# Reading a nanobody interface with a DUF3168 protein, edit by edit

The nanobody studied here covers a surface of strands and adjoining loops on a DUF3168 domain-containing protein. That surface mixes aliphatic and aromatic side chains with charged ones, most of them acidic. All structures and binding effects described here are computed, and only experiments could confirm them.

Target sequence: MFELLLDIKNALLAAGAKSVELGIEEGISADDTPFIRIVPSMNEAGEFNREDLEFEVYIGTDIKDTLQETYQEHMDFVASIKNSLHLKQIGTGICYFQRAVFDKDVVKNFKVAMMSFALKDIS

Starting nanobody: EVQLVESGGGVVQPGRSLRLSCAASGFDLVFNNMHWVRQAPGKGLEWIGNIRPLYDANYNPSLKSLVTISRDDSTNTLYLQMNSLRAEDTAIYYCARDKFPARKFTPNISFFDYWGKGTLVTVSS

Structure prediction before any mutation:
């Protein structure tokens, strides 16, 4: 399971982020943008599914001089991440993009979204 | 340093509404699973609900129609809106951070790594 998370991280290194890390428990700053944080999903008992890995990707991009530039960079980054993972083979599994959720607020000095994925047929 | 500071408590009349705030510092609410919990006098802790990163809030079924949890990520502030307050809603209200930001379900207070000091709400005629 952990090795699949590292494979996902490696697949995202080409997406144009300044940093790609596992987990969001530690602080994030505007100096880290564009950033990608990968968070695996767990069941009620804190266990992972043995056949599928569901995970979330949290991202942030710079606030630019205009709102239009800010949104353009943000949406381009979301598209780049989707293109890096959707329908790609990772380990024995195939990764599927599920959805994106965009924060309506500006979080400090960066724009945030979450993208959910499922890596299917990992066993 | 992580800190959580609740505010907005006080004495309110039955049937009124009240909004509690939880100001967070040392971390960003948008990346965290945040909970509201209360403790009535002489009672144990009661989970009210949570809000996960960029997801809709989840609620204790017994309170679902009376409460709303929201978040303002620009001010890093968590809110609890309570409506149609009753004497049984008298309690100390806490906000808390779950150490697992992506847990999809079921509260377990043993997973809460940071708690505020609480704010007292008294519902009295």
């Amino acid at each position: 399971m952990f090795e699949l998370l590292l494979d996902i991280k490696n697949a995202l290194l080409a997406a144009g982020a300044k940093s790609v890390e596992l987990g969001i428990e530690e602080g994030i700053s505007a100096d880290d943008t564009p950033f990608i944080r990968i968070v695996p999903s767990m069941n009620e008992a804190g266990e992972f599914n043995r056949e599928d890995l569901e995970f979330e990707v949290y991202i942030g991009t710079d606030i630019k001089d205009t709102l239009q530039e800010t949104y353009q960079e943000h949406m381009d980054f979301v598209a780049s991440i989707k293109n890096s993972l959707h329908l790609k083979q990772i380990g024995t599994g195939i990764c599927y993009f599920q959805r994106a959720v965009f924060d309506k607020d500006v979080v400090k000095n960066f724009k945030v979204a979450m993208m959910s994925f499922a890596l299917k047929d990992i066993s | 340093e992580v800190q959580l500071v609740e505010s907005g408590g006080g004495v309110v009349q039955p049937g009124r509404s009240l909004r509690l705030s939880c100001a967070a510092s040392g971390f960003d609410l948008v990346f965290n699973n945040m909970h509201w919990v209360r403790q009535a006098p002489g009672k144990g802790l009661e989970w009210i609900g949570n809000i996960r990163p960029l997801y809709d809030a989840n609620y204790n079924p017994s309170l679902k129609s009376l409460v709303t949890i929201s978040r303002d990520d620009s001010t890093n502030t968590l809110y609890l809106q309570m409506n149609s307050l009753r004497a049984e809603d008298t309690a100390i209200y806490y906000c808390a951070r779950d150490k697992f930001p992506a847990r999809k379900f079921t509260p377990n207070i043993s997973f809460f790594d940071y708690w505020g000091k609480g704010t007292l709400v008294t519902v009295s005629s």

Numbering is sequential along each chain and follows no antibody scheme. Each trial edits the parent, meaning the best design so far, and is judged against it.

## 1. Phe31→Asp

The binder's Phe31, in CDR1, sits among the target's Ile24, Ile28, Phe35, Tyr58, Phe110 and Val112. After Phe31→Asp, the interface is predicted to be far less stable, and the parent stays. The variant cannot be placed reliably on the target. The likely reason is that a small, charged side chain neither fills this hydrophobic pocket nor tolerates burial.

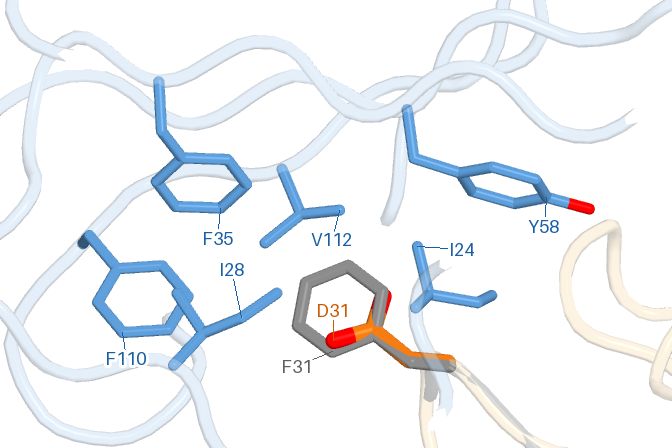
Phe31→Asp laid onto the parent's pose, with the old side chain gray, the new one orange, and target Ile24, Ile28, Phe35, Tyr58, Phe110 and Val112 blue. In every panel, a dashed line is a polar contact in that particular model; some don't hold up in repeat predictions, and the text doesn't count them.

## 2. Asp28→Ser

Asp28, also in CDR1, forms a salt bridge with the target's Lys108. Our model suggests that Asp28→Ser leaves recognition about the same, so the parent is kept. Serine only grazes target Gly27, while some acidic contacts between the binder's framework and the target disappear. Either the salt bridge is worth little or such shifts offset its loss.

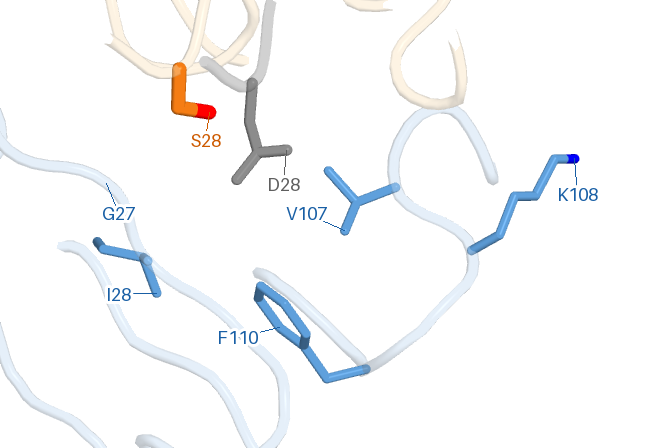
Asp28→Ser with target Gly27, Ile28, Val107, Lys108 and Phe110.

## 3. Val30→Ile, Phe31→Leu and Leu54→Ile

In CDR1, Val30 touches target Val107 and Phe31 fills its pocket. In CDR2, Leu54 rests against target Val101, Asp103, Ala113 and Met114. With all three edited, predicted binding drops, and the parent stays. No dependable pose emerges. All three remain hydrophobic, which suggests that shape matters too, though no single edit can be blamed.

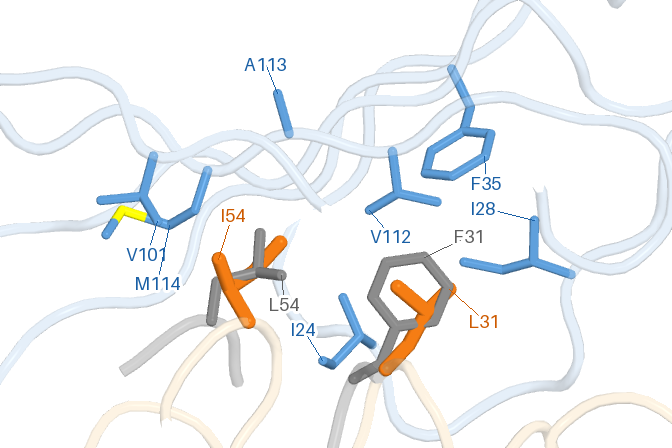
Leu54→Ile and Phe31→Leu with target Ile24, Ile28, Phe35, Val101 and Met114.

## 4. Thr106→Gly

Thr106, in CDR3, hydrogen-bonds to target Glu44. After Thr106→Gly, the modelled interface is more stable, and this variant becomes the parent. Glycine hardly reaches Glu44, and the binder's Phe105 loses its packing. However, binder Arg103 now lies against target Met42 and Glu44, and binder Arg97 forms a salt bridge with target Glu26. Glycine's flexibility may let the loop settle more favorably.

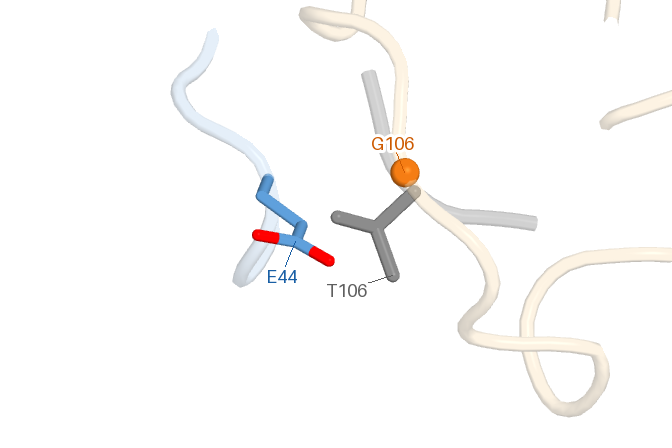
Thr106→Gly with target Glu44.

## 5. Phe111→Tyr

The parent's Phe111, in CDR3, leans on target Ala45 and Gly46. Our model suggests that Phe111→Tyr hinders recognition, so the edit is dropped. Tyrosine trades that packing for a hydrogen bond to the Ala45 backbone. A hydroxyl must shed water to make such a bond, and the gain probably falls short of the cost.

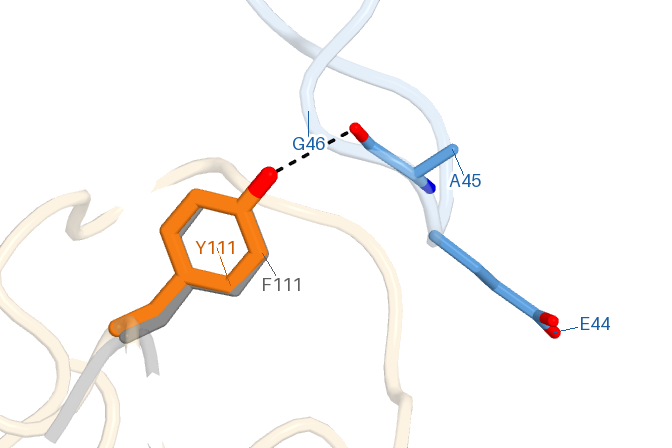
Phe111→Tyr with target Glu44, Ala45 and Gly46.

## 6. Asp28→Leu

The binder's Asp28 still pairs with target Lys108. With Asp28→Leu, predicted binding rises, giving a new parent. Leucine nestles against target Val107 and Phe110, and binder Ala102 picks up contact with target Val39. Since serine also removes the charge without a clear benefit, the gain probably comes from the added hydrophobic contact.

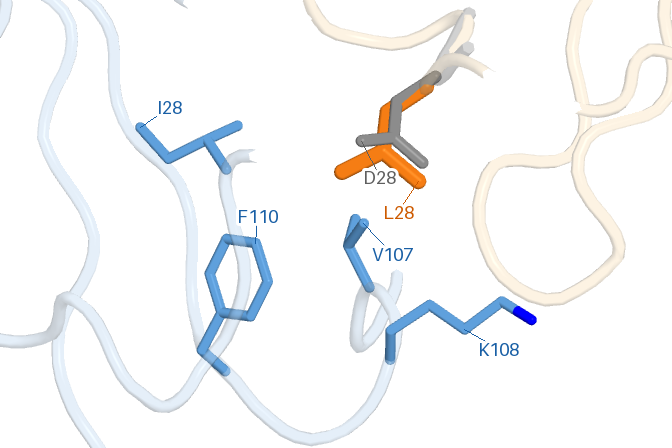
Asp28→Leu with target Ile28, Val107, Lys108 and Phe110.

## 7. Leu28→Ile, Phe31→Tyr and Phe100→Leu

The binder's Leu28 touches target Val107 and Phe110, its Phe31 occupies the pocket, and its Phe100, in CDR3, meets target Met42. After these edits, the interface is predicted to be far less stable, and the parent stands. There is no trustworthy pose to inspect. A tyrosine hydroxyl may suit the pocket poorly, but either other edit could contribute.

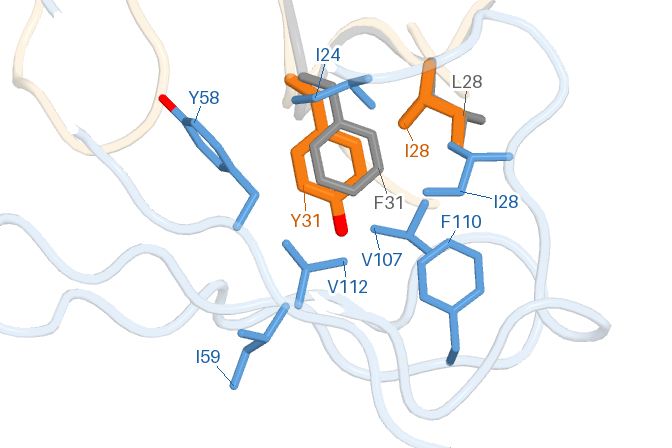
Phe31→Tyr and Leu28→Ile laid onto the parent's pose, with target Ile24, Ile28, Tyr58, Val107 and Phe110.

## 8. Leu28→His, Tyr55→Gln and Phe105→Asn

Binder Leu28 covers target Val107 and Phe110. Tyr55, in CDR2, hydrogen-bonds to target Glu56 and lies against it, Arg99 and Met114, while Phe105, in CDR3, only brushes target Glu44. Our model suggests that the three edits together enhance recognition, and all pass into the new parent.

His28 keeps leucine's contacts and adds a hydrogen bond to the backbone of target Ile28. Gln55 hydrogen-bonds to target Arg99, and Asn105 stays peripheral. Binder Phe27 gains contact with target Glu26, while binder Ala102 leaves target Val39. The new hydrogen bonds may explain the gain, but the credit belongs to the set.

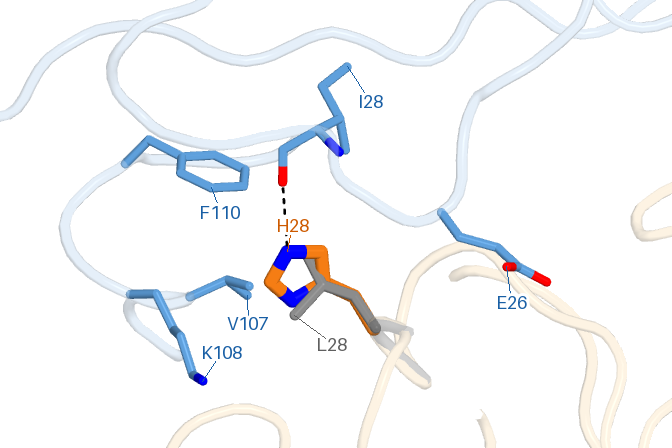
Leu28→His with target Glu26, Ile28, Val107, Lys108 and Phe110.

## 9. Phe27→Lys, His28→Val and Arg52→Tyr

In CDR1, Phe27 touches target Glu26, and His28 engages target Ile28, Val107 and Phe110. Arg52, in CDR2, forms a salt bridge with target Glu56. With these edits, predicted binding drops sharply, and the parent is kept. Lys27 still meets Glu26, but Val28 makes only glancing contact and Tyr52 finds no lasting partner. Losing the hydrogen bond and salt bridge together is a likely cause.

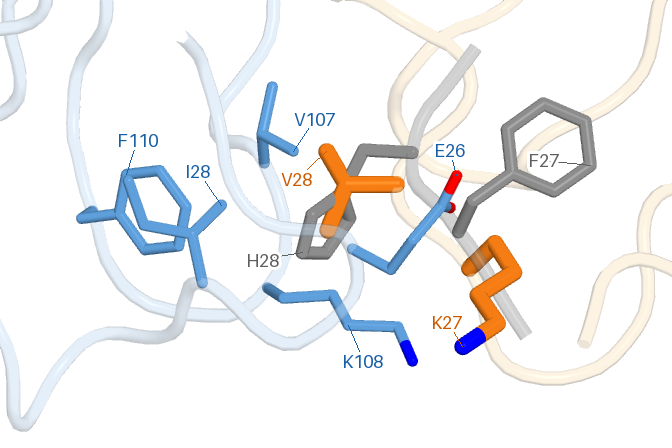
His28→Val and Phe27→Lys with target Glu26, Ile28, Val107 and Phe110.

## 10. Phe31→Leu, Gln55→Ile and Ala102→Ser

The binder's Phe31 fills the pocket, its Gln55 bonds to target Arg99, and its Ala102, in CDR3, shares a backbone hydrogen bond with target Met42. After these edits, the modelled interface is far less stable, so none is kept. Leu31 reaches only target Ile24 and Tyr58. Ile55 exchanges the Arg99 bond for contact with target Met114, while Ser102 preserves the backbone bond. An underfilled pocket is plausibly part of the cost.

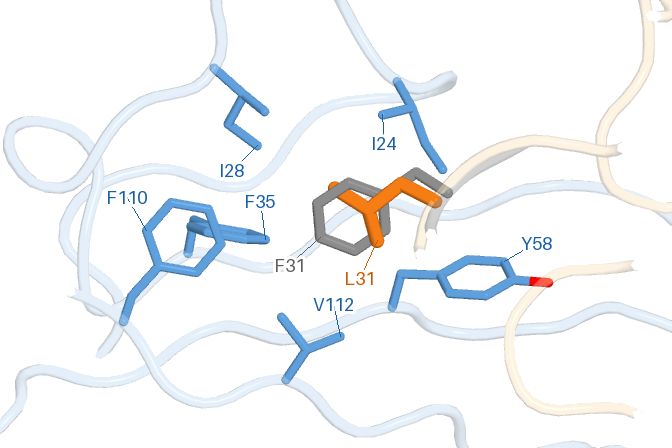
Phe31→Leu with target Ile24, Ile28, Phe35, Tyr58, Phe110 and Val112.

## 11. Lys104→Arg

Lys104, in CDR3, also pairs its backbone with target Met42, and it lies along target Asn43 and Glu44. Our model suggests that Lys104→Arg hinders recognition, and the parent stays. Arginine keeps the same charge and partners, so the contacts do not explain the loss.

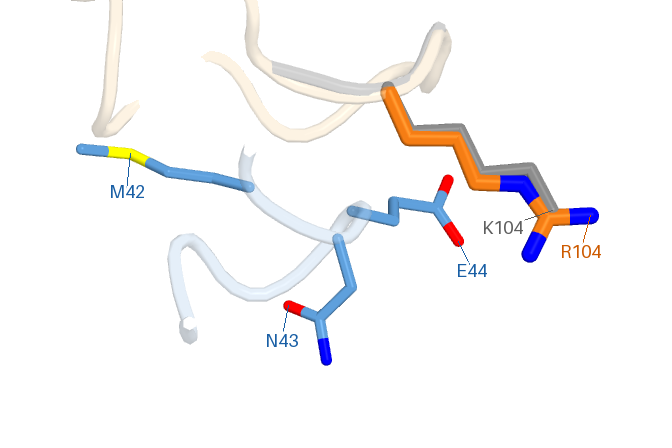
Lys104→Arg with target Met42, Asn43 and Glu44.

## 12. Leu54→His

Leu54, in CDR2, covers target Val101, Asp103, Ala113 and Met114. With Leu54→His, computed binding drops, and leucine is retained. Histidine loses Ala113 but keeps the rest, and binder Val30 gains contact with Asp103. A flat, polar ring probably matches this mostly hydrophobic patch less well.

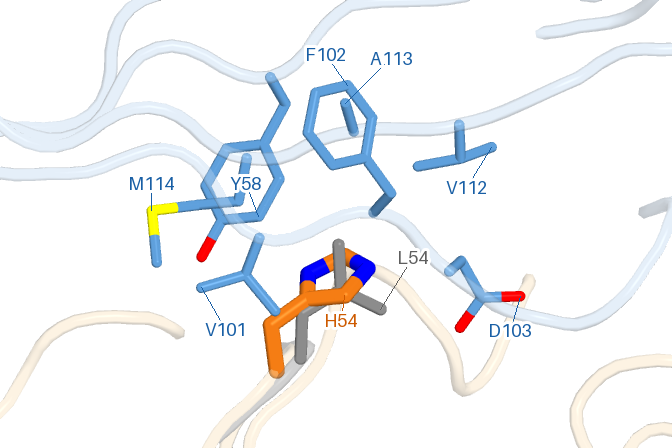
Leu54→His with target Val101, Asp103, Ala113 and Met114.

## 13. Gly26→Arg

Gly26, in CDR1, scarcely contacts target Glu26. After Gly26→Arg, the interface is predicted to be about as stable as before, and the parent is unchanged. Arginine remains just as marginal and forms no salt bridge. It probably faces solvent, where an opposite charge adds little.

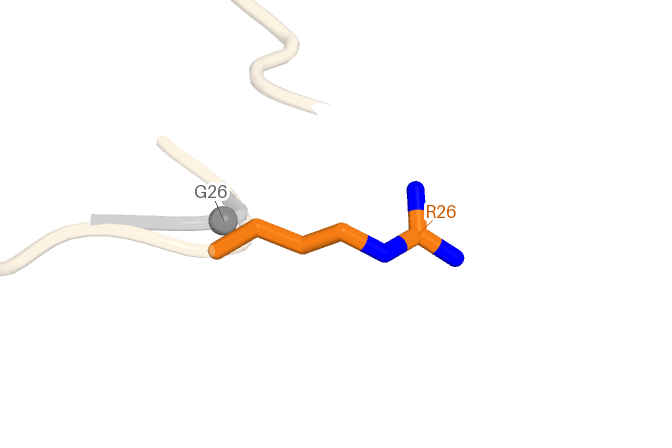
Gly26→Arg, with no target residue near enough to be drawn.

## 14. Pro101→Met

Pro101, in CDR3, sits against target Tyr58. Our model suggests that Pro101→Met greatly hinders recognition, so proline stays. Methionine keeps Tyr58 and also reaches target Ile24 and Val39, so the contacts alone do not account for the result. Proline restricts the backbone and may hold the loop in a shape that fits.

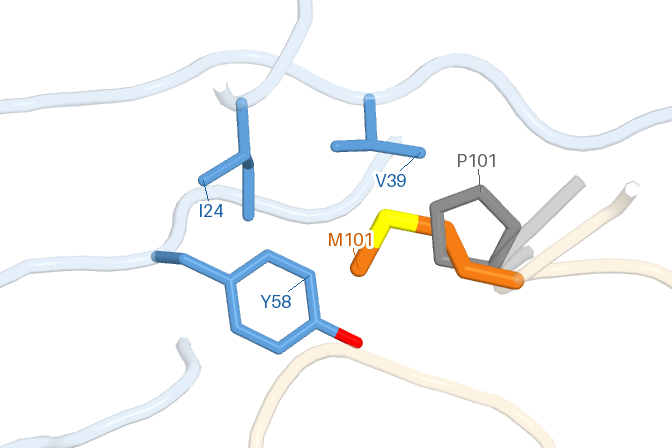
Pro101→Met with target Ile24, Val39 and Tyr58.

## 15. Leu54→Ile, Arg97→Ser and Gly106→Ala

Binder Leu54 covers the patch around target Val101. In CDR3, Arg97 pairs with target Glu26, and Gly106 skims target Glu44. With these edits, predicted binding falls steeply, and the parent stands. Ile54 adds contact with target Tyr58 and Val112, but Ser97 and Ala106 have no stable partners. Binder Ala102 and Arg103 also lose their hold on target Met42. Disruption of CDR3 may outweigh the gains, which include a salt bridge from binder Lys104 to target Glu54.

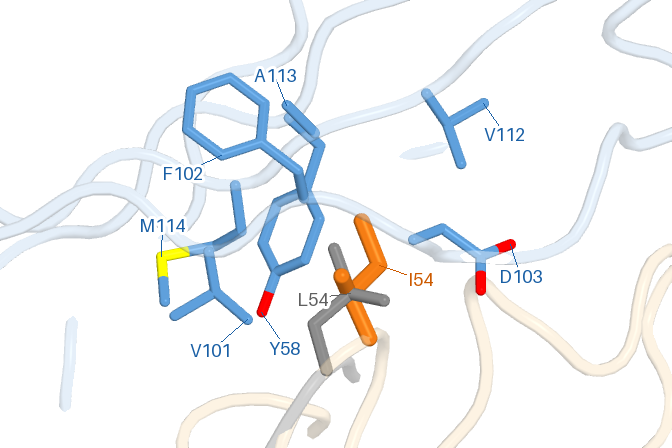
Leu54→Ile with target Tyr58, Val101, Asp103, Val112, Ala113 and Met114.

## 16. His28→Trp, Phe31→Leu and Gly106→Tyr

The binder's His28 engages target Ile28, Val107 and Phe110, its Phe31 fills the pocket, and its Gly106 lies near target Glu44. After these edits, the computed interface is far less stable, and none carries forward. Trp28 keeps the backbone hydrogen bond but loses Phe110, and Tyr106 adds no firm contact. Leu31 again reaches only target Ile24 and Tyr58, which makes poor pocket filling a suspect without isolating it.

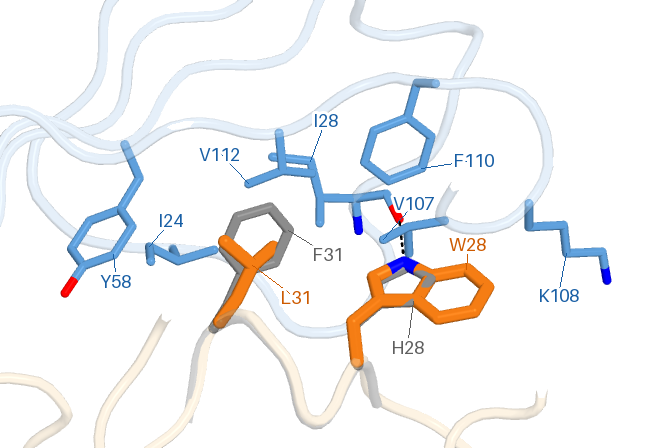
Phe31→Leu and His28→Trp with target Ile24, Ile28, Tyr58, Val107 and Phe110.

## 17. Arg97→Phe

Arg97, at the base of CDR3, makes the salt bridge to target Glu26. Our model suggests that Arg97→Phe severely hinders recognition, and the parent is kept. Phenylalanine makes no lasting contact. Binder Phe27 also parts from Glu26, and binder Phe100 and Arg103 from target Met42. Arginine therefore seems both to supply a charge and to help position the loops.

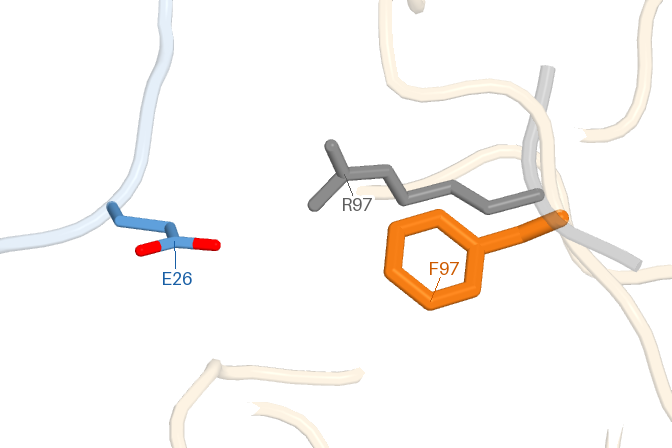
Arg97→Phe with target Glu26.

## 18. Phe100→Asn

Phe100, in CDR3, rests on target Met42. With Phe100→Asn, modelled binding drops, and the parent stays. Asparagine still touches Met42, and binder Lys104 gains a salt bridge to target Glu54. However, binder Arg103 loses its hydrogen bond to the backbone of target Glu44, and binder Phe111 leaves target Ala45 and Gly46. The aromatic ring may brace the surrounding loop.

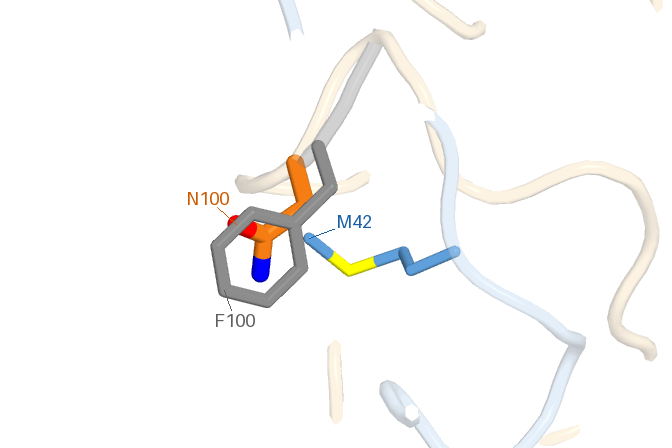
Phe100→Asn with target Met42.

## What this target asks of a binder

The best design is the variant from trial 8, which is predicted to bind far better than the start and has a confidently modelled interface. Its net edits are Asp28→His, Tyr55→Gln, Phe105→Asn and Thr106→Gly.

Final nanobody: EVQLVESGGGVVQPGRSLRLSCAASGFHLVFNNMHWVRQAPGKGLEWIGNIRPLQDANYNPSLKSLVTISRDDSTNTLYLQMNSLRAEDTAIYYCARDKFPARKNGPNISFFDYWGKGTLVTVSS

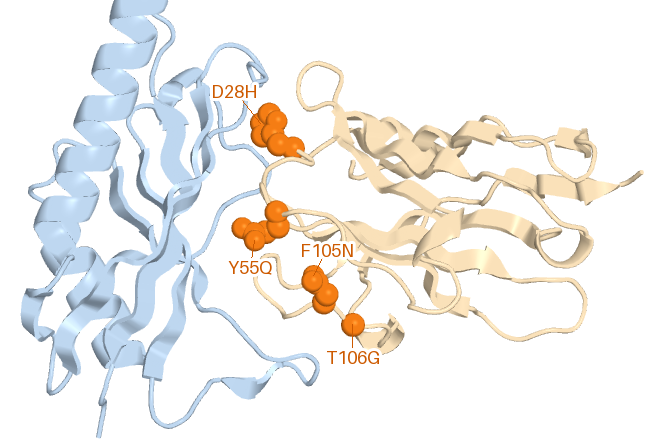
The whole final complex, with the target pale blue, the binder pale orange, and side chains that differ from the start as orange spheres.

The predictions favor well-fitted hydrophobic anchors: phenylalanine at binder position 31 for the pocket around target Ile28, Phe35 and Tyr58, and leucine at 54 for the patch around target Val101 and Met114. Binder position 28 does best with a side chain that reaches target Val107 and Phe110, and histidine there adds a hydrogen bond to the target's backbone. The binder's His28, Gln55 and Asn105 are supported only as a group.

Among charges, they favor binder Arg97 opposite target Glu26 and, less certainly, binder Arg52 opposite target Glu56. In CDR3, they favor Phe100, Pro101, Lys104, Gly106 and Phe111, in a loop whose backbone pairs with target Met42.

They weigh against a charge or an unfilled cavity at binder position 31, more polar replacements at 54, 100 and 111, and trading the loop's proline for extra side-chain contact.